The surface this nanobody covers on its target, a DUF2093 domain-containing protein, is a patch of short strands and loops that mixes hydrophobic side chains, acidic residues and exposed backbone. Every structure and binding effect described here is computed, not measured.

Target sequence: MNRFEGSGNREAKIRYLDGDFQIVLPGSHVTCATSGKLIPLDELRYWSVARQEPYADAEASFEGDKRAGILPNQRR

Starting nanobody: QVQLQESGGGLVQAGGSLRLSCAVSGSTSNILYLDWYRQAPGKQRELVASLFGYRQTYYADSVKGRFTITRDNAKNTVYLQMNSLKPEDTAVYYCHALTYVSAGSPDTDDYWGQGTQVTVSS

Structure prediction before any mutation:
């Protein structure tokens, strides 16, 4: 099987937008910026537009905000 | 578990148009992309167009503005409308499906049709 002929087993290039994402280059997954977990595109629901980072779940997204100094009870 | 069958290939003069069809059957619920690839003699198979969902599409730079991928869900059929054809579009065109192996897994399977020949004469 040629793993590089199609979009399978290849990380997608995604442009993250407010409320949506756009596929720039087809792929099967993205990598959570805080946990390193591979996220199937049909399960991708959390991301930062400002940081252009995807997250596996709400906890990972919160960790992303924490690392950037952006939390609900913090200045920003 | 996905079967793909292409049709609509043939001989056409440069500047002409052709519409390819791909009938999709089997277990279709896990399909992430429906795509068209092509392979010219002596060249590697290349992605031509890709459909993610109903509205997100990707096109190779060499075909942007000339080719359109669409899907008719009622007929489980994917189309490639090819306009302004050039001799360099001559190739075997393959329908392709990328599926997830299972829910929650990033692992994928590839399914290919047998291909349909498109020949564009100058």
């Amino acid at each position: 099987m040629n793993r590089f002929e199609g979009s399978g087993n290849r990380e997608a290039k995604i442009r993250y937008l407010d409320g949506d994402f756009q596929i720039v280059l087809p792929g099967s997954h993205v990598t959570c910026a805080t946990s390193g977990k591979l996220i199937p595109l049909d399960e991708l629901r959390y991301w930062s537009v400002a940081r252009q980072e995807p997250y596996a779940d709400a906890e990972a997204s919160f960790e992303g905000d924490k690392r950037a100094g952006i939390l609900p009870n913090q200045r920003r | 578990q996905v079967q793909l069958q292409e049709s609509g290939g043939g001989l056409v003069q440069a500047g002409g148009s052709l519409r390819l069809s791909c009938a999709v059957s089997g277990s279709t619920s896990n399909i992430l992309y429906l795509d068209w690839y092509r392979q010219a003699p002596g060249k590697q198979r290349e992605l031509v167009a890709s459909l993610f969902g109903y509205r997100q599409t990707y096109y190779a730079d060499s075909v942007k503005g000339r080719f359109t991928i669409t899907r008719d869900n009622a007929k489980n059929t994917v189309y490639l409308q090819m306009n302004s054809l050039k001799p360099e579009d001559t190739a075997v065109y393959y329908c392709h499906a990328l599926t997830y192996v299972s829910a929650g897994s990033p692992d994928t399977d590839d399914y290919w049709g047998q291909g349909t020949q498109v020949t564009v004469s100058s």

Numbering runs sequentially along each chain. Each round edits the reference, the best design so far, beginning with the starting nanobody.

Carrying Y33->Q and G104->D, the binder is predicted to interact far more weakly with the target than the reference does. In the reference, Y33 of CDR1 rests on target S7, I23, P26 and G27 and hydrogen-bonds to the G27 backbone, while the backbone of G104 in CDR3 bonds to target E43. The variant has no reliable pose. Losing the ring or placing an acid beside E43 could each be responsible.

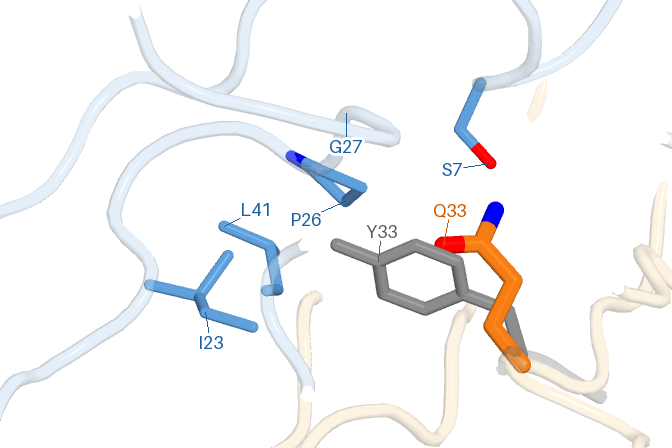
Y33->Q, overlaid on the earlier pose, near target I23, P26 and G27, with the old side chain gray, the new one orange and the target blue. Here and below, any dashes link polar atoms that lie close in one sampled model; only those that persist from model to model count as bonds in the text.

The predicted effect of S50->W with D109->A on affinity is beneficial. In CDR2, S50 only grazes target P26, whereas tryptophan lies against target R3 and I23. In CDR3, D109 has no steady contact, and alanine just brushes target S7. The pose shifts, bringing binder Y37 onto target F4 and binder R55 onto target F21. Added hydrophobic contact is a plausible cause, though the edits are not separated. Both enter the reference.

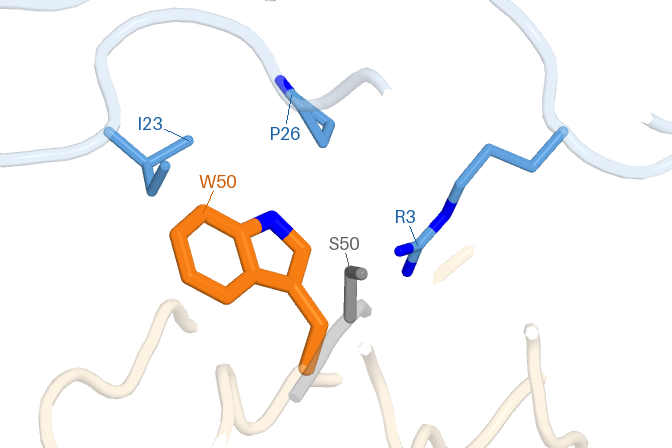
S50->W with target R3, I23 and P26.

Note that G104->S with P106->R is expected to weaken the complex greatly. Reference P106 in CDR3 lies on target H29 and L38 and bonds through its backbone to target S28, while G104 bonds to target E43. No dependable pose emerges. A long, charged arginine may suit the L38 surface poorly, or the loop may need glycine's flexibility.

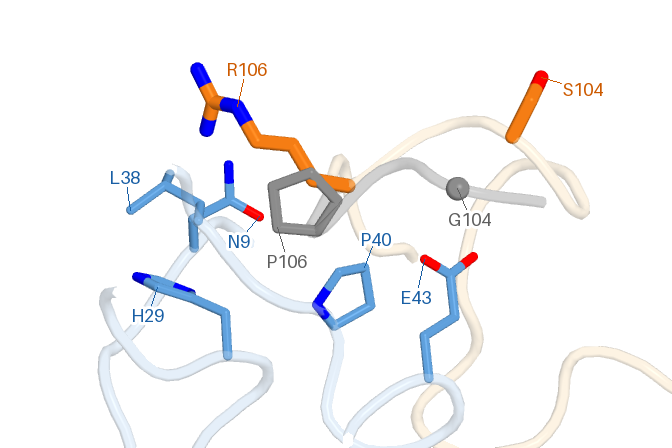
P106->R and G104->S with target H29, L38, P40 and E43.

The variant with Y100->G and D110->E, built from the reference, is predicted to be much the weaker binder. Y100 in CDR3 hydrogen-bonds to the backbone of target S28 and L41 and packs against S28, P40 and D42; binder D110 only skims target G6 and S7. The variant cannot be placed with confidence. Removing the whole tyrosine side chain is the likelier cause.

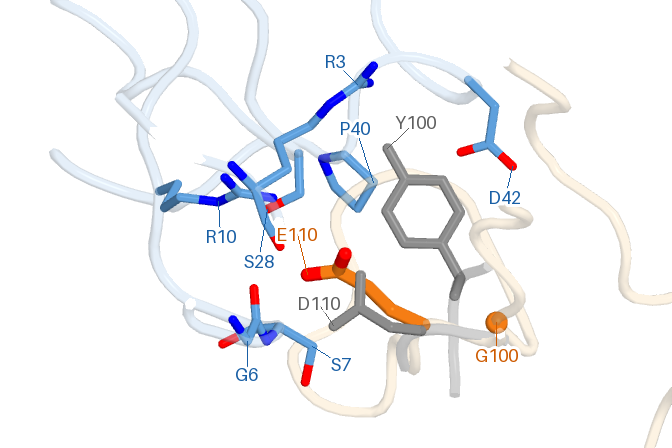
Y100->G and D110->E, overlaid on the earlier pose, near target S7, S28, P40 and D42.

Set against the reference, the L98->N variant is a far weaker predicted binder. L98 has no steady target contact in this reference, yet the variant lacks a reliable pose, so contacts do not explain the result. Perhaps leucine supports the shape of CDR3 in a way polar asparagine cannot.

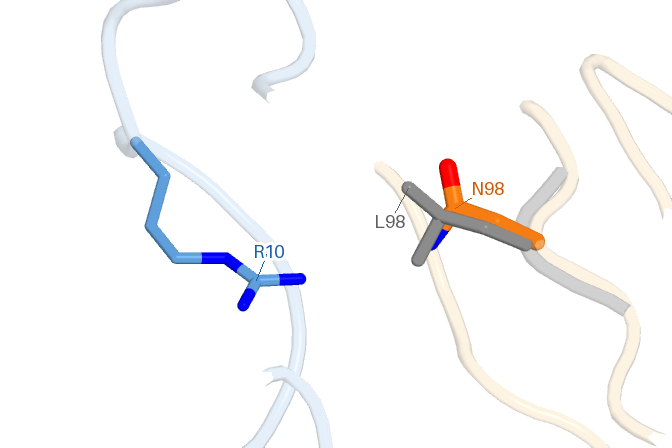
L98->N, overlaid on the earlier pose, near target R10.

With G104->Y and A109->Y, the binder is expected to hold the target much more weakly. Two large rings replace small CDR3 residues, one bonding to target E43 and the other grazing target S7, and no convincing pose results. Crowding at either site is possible.

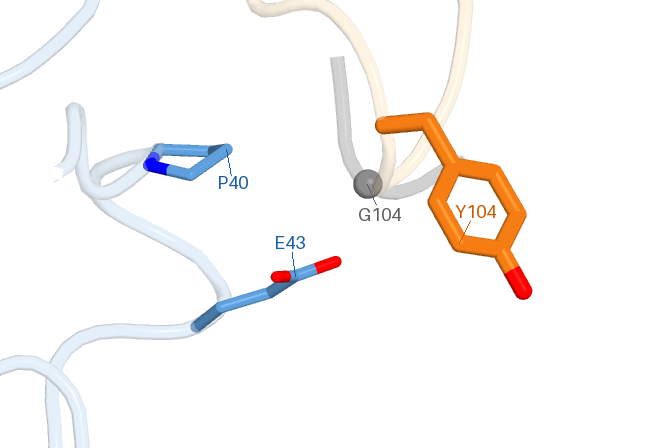
G104->Y, overlaid on the earlier pose, near target P40 and E43.

For P106->V, the computed effect on affinity is favorable. Valine keeps proline's backbone bond to target S28 and its contacts with H29 and L38, and also reaches P40. Binder T108 gains packing on target G8. This edit stands alone, so it earns the credit, probably because a branched hydrophobic side chain covers the patch more fully. V106 is carried forward.

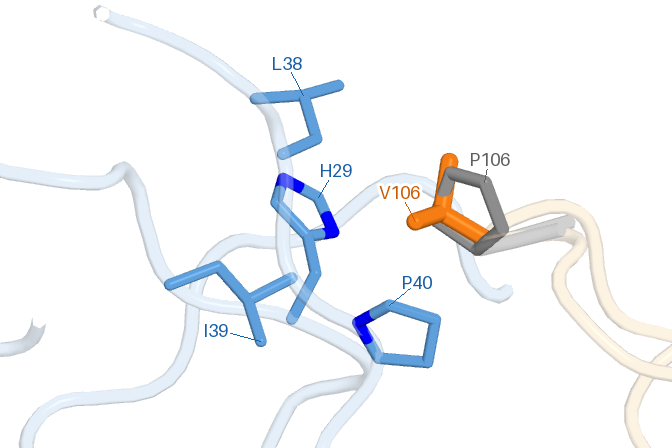
P106->V with target H29, L38, I39 and P40.

Note that T108->P with D110->S is predicted to weaken the complex. T108 in CDR3 packs against target G8 and hydrogen-bonds to its backbone; proline does neither and merely brushes target N9. Binder position 110 has no steady contact before or after, so losing the hold on G8 is the more natural explanation.

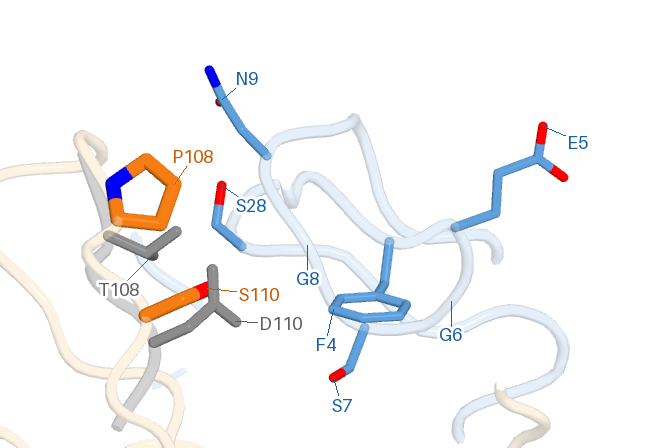
T108->P and D110->S with target S7, G8 and N9.

Built from the reference, the variant with Q56->F and Y100->I is much the weaker binder in prediction. Q56 in CDR2 lies along target Q22 and I23 and bonds to the I23 backbone, while Y100 bonds to the backbone of target S28 and L41. Neither new side chain can form hydrogen bonds like these, which may be why no reliable pose is found.

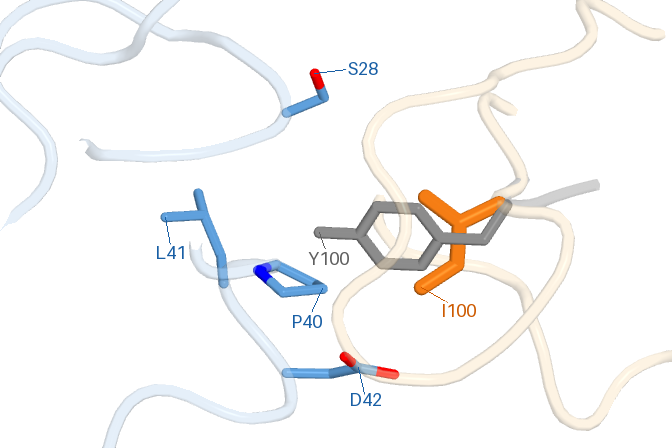
Y100->I, overlaid on the earlier pose, near target S28, P40, L41 and D42.

The F52->W variant, compared with the reference, is a weaker predicted binder. F52 in CDR2 sits against target F21, I23 and L41. Tryptophan keeps the first two but loses L41, and binder R55 comes off F21. The larger ring seems to fit this hydrophobic cluster less well and to disturb its neighbor.

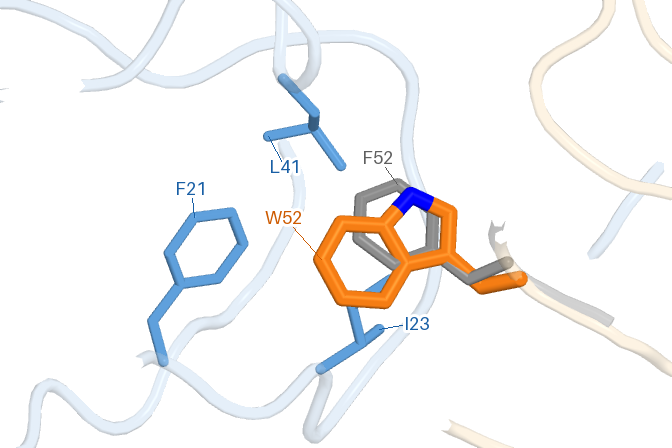
F52->W with target F21, I23 and L41.

Carrying T28->I and Y58->I, the binder forms a stronger predicted interaction than the reference does. Binder position 28 in CDR1 has no steady contact either way. In CDR2, Y58 also has none, but isoleucine meets target F4, and binder W50 gains target P26. This nonpolar packing may outweigh the losses: binder L32 and V106 let go of target S28, and binder F52 of target L41. Both edits join the reference, their shares unresolved.

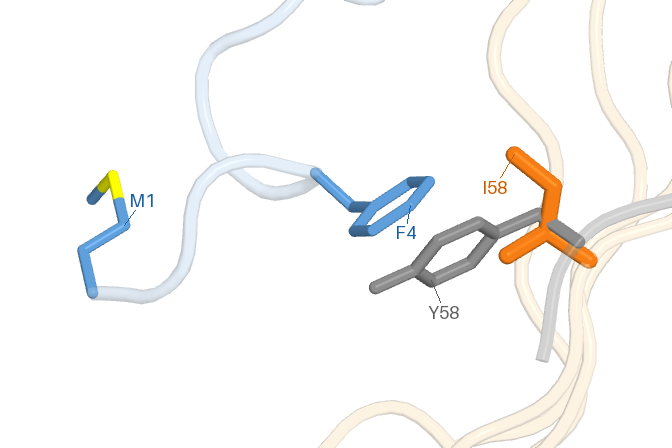
Y58->I with target M1 and F4.

The expected effect of Y100->F with V106->P on affinity is strongly detrimental. Phenylalanine lacks the hydroxyl with which tyrosine can bond to the target backbone at S28 and L41, and proline replaces a valine covering target H29, L38 and P40. The pose becomes uncertain. Earlier references keep a pose with P106, which casts suspicion on the missing hydroxyl without isolating it.

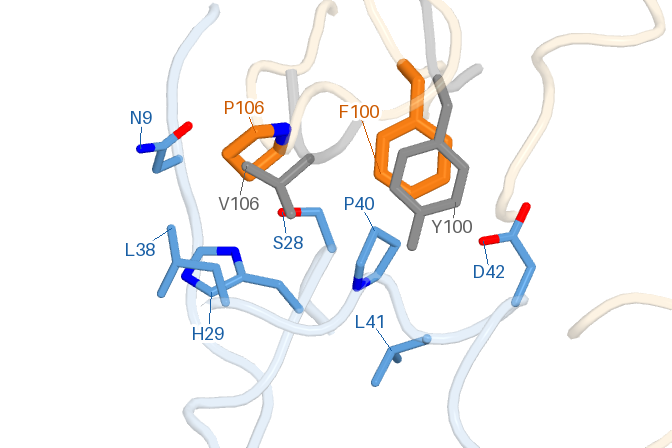
V106->P and Y100->F with target S28, H29, L38, P40 and L41.

Note that Y33->W with R55->L is expected to weaken the complex substantially. Tryptophan keeps target P26 but loses tyrosine's contact with I23 and its bond to the G27 backbone. In CDR2, leucine gives up arginine's salt bridge to target D20 and its packing on F21. Either loss could matter, and new contacts elsewhere apparently do not compensate.

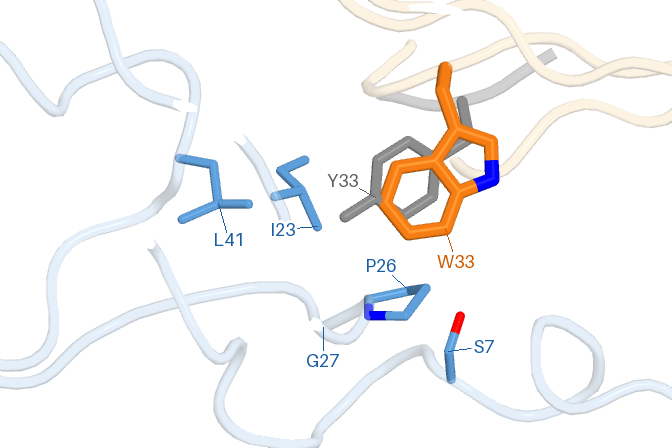
Y33->W with target I23, P26 and G27.

The variant with I28->T and W50->S, built from the reference, is the weaker predicted binder. Binder position 28 still has no steady contact. W50 spans target F4, I23 and P26, whereas serine only grazes P26. In the framework, binder L47 also leaves target F4, and binder R45 loses its salt bridge to target E5. The large ring probably helps seat this whole side of the interface.

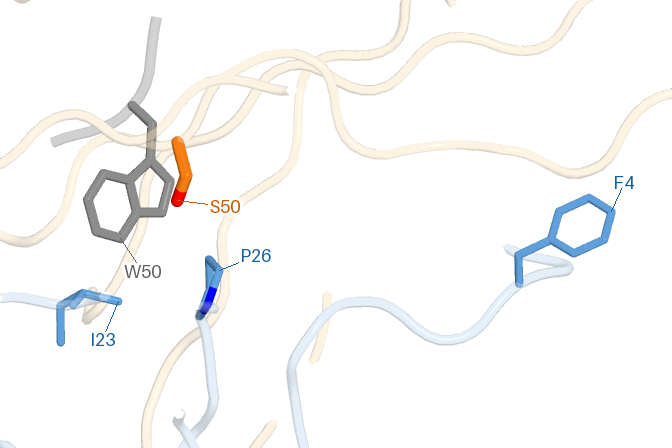
W50->S with target F4, I23 and P26.

Set against the reference, the variant with W50->S and V106->P is predicted to bind far more weakly. Serine makes no steady contact, and proline touches only target L38, losing H29 and P40. The framework contacts with target F4 and E5 again disappear. The drop exceeds the previous round's, consistent with thinning two packing sites at once.

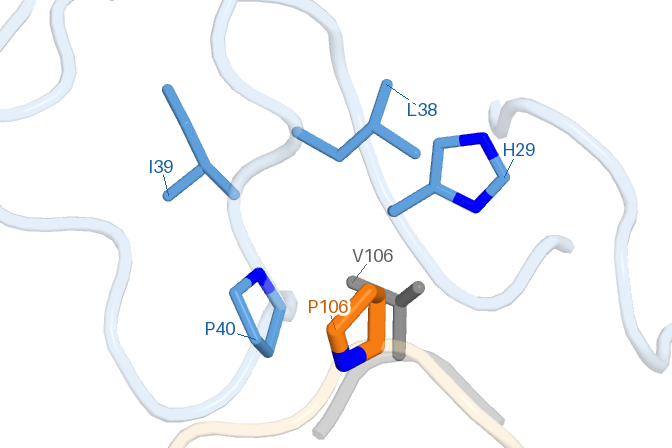
V106->P with target H29, L38, I39 and P40.

With Y33->M alone, the binder has a much weaker computed interaction with the target. Like tryptophan, methionine keeps target P26 but loses I23 and the bond to the G27 backbone. Binder R45, I58 and T108 also lose contacts. Hydrophobic bulk appears insufficient here, as tyrosine supplies both a ring and a well-placed hydroxyl.

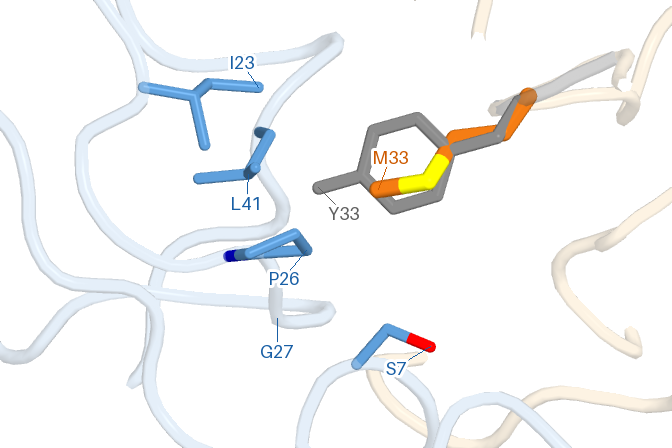
Y33->M with target I23, P26 and G27.

For G104->S with V106->P, the predicted effect on affinity is sharply unfavorable. Serine keeps the backbone bond to target E43 and adds another hydrogen bond to it. Proline regains the backbone bond to target S28 but loses P40, while binder L47 and W50 leave target F4 and binder R45 leaves E5. Extra hydrogen bonds do not guarantee a gain, although serine's own effect remains unknown.

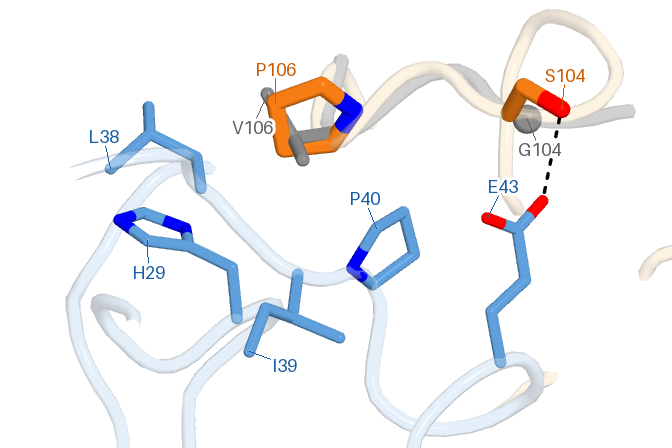
V106->P and G104->S with target H29, L38, P40 and E43.

The best design is the reference from round eleven, carrying T28->I, S50->W, Y58->I, P106->V and D109->A. It is predicted to bind far better than the start, with moderate confidence in its interface.

Final nanobody: QVQLQESGGGLVQAGGSLRLSCAVSGSISNILYLDWYRQAPGKQRELVAWLFGYRQTIYADSVKGRFTITRDNAKNTVYLQMNSLKPEDTAVYYCHALTYVSAGSVDTADYWGQGTQVTVSS

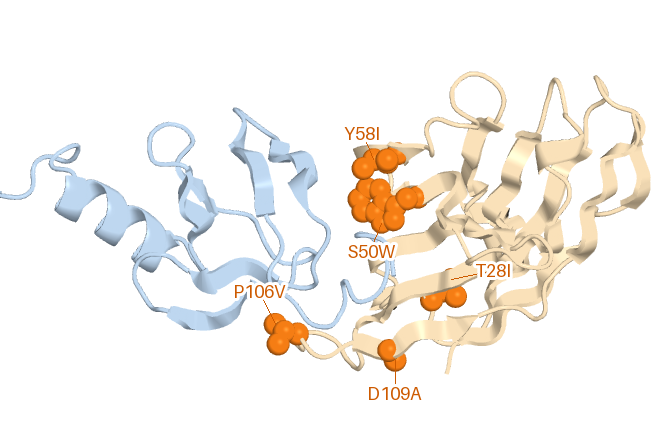
The final complex, with the target pale blue, the binder pale orange and the changed side chains as orange spheres.

The predictions favor a binder that covers target F4, F21, I23 and P26 with well-fitted nonpolar side chains: tryptophan at 50, phenylalanine at 52 and isoleucine at 58. Over target H29, L38 and P40, they prefer valine at 106. Exposed target backbone is met by polar groups, with binder Y33 bonding to G27, Y100 to S28 and L41, Q56 to I23 and T108 to G8. Binder R45 and R55 pair with target E5 and D20. Single edits argue against methionine at 33, tryptophan at 52 and asparagine at 98. Paired edits suggest, less firmly, that it is best to avoid shrinking W50, replacing Y100 or G104, or putting proline at 106 or 108.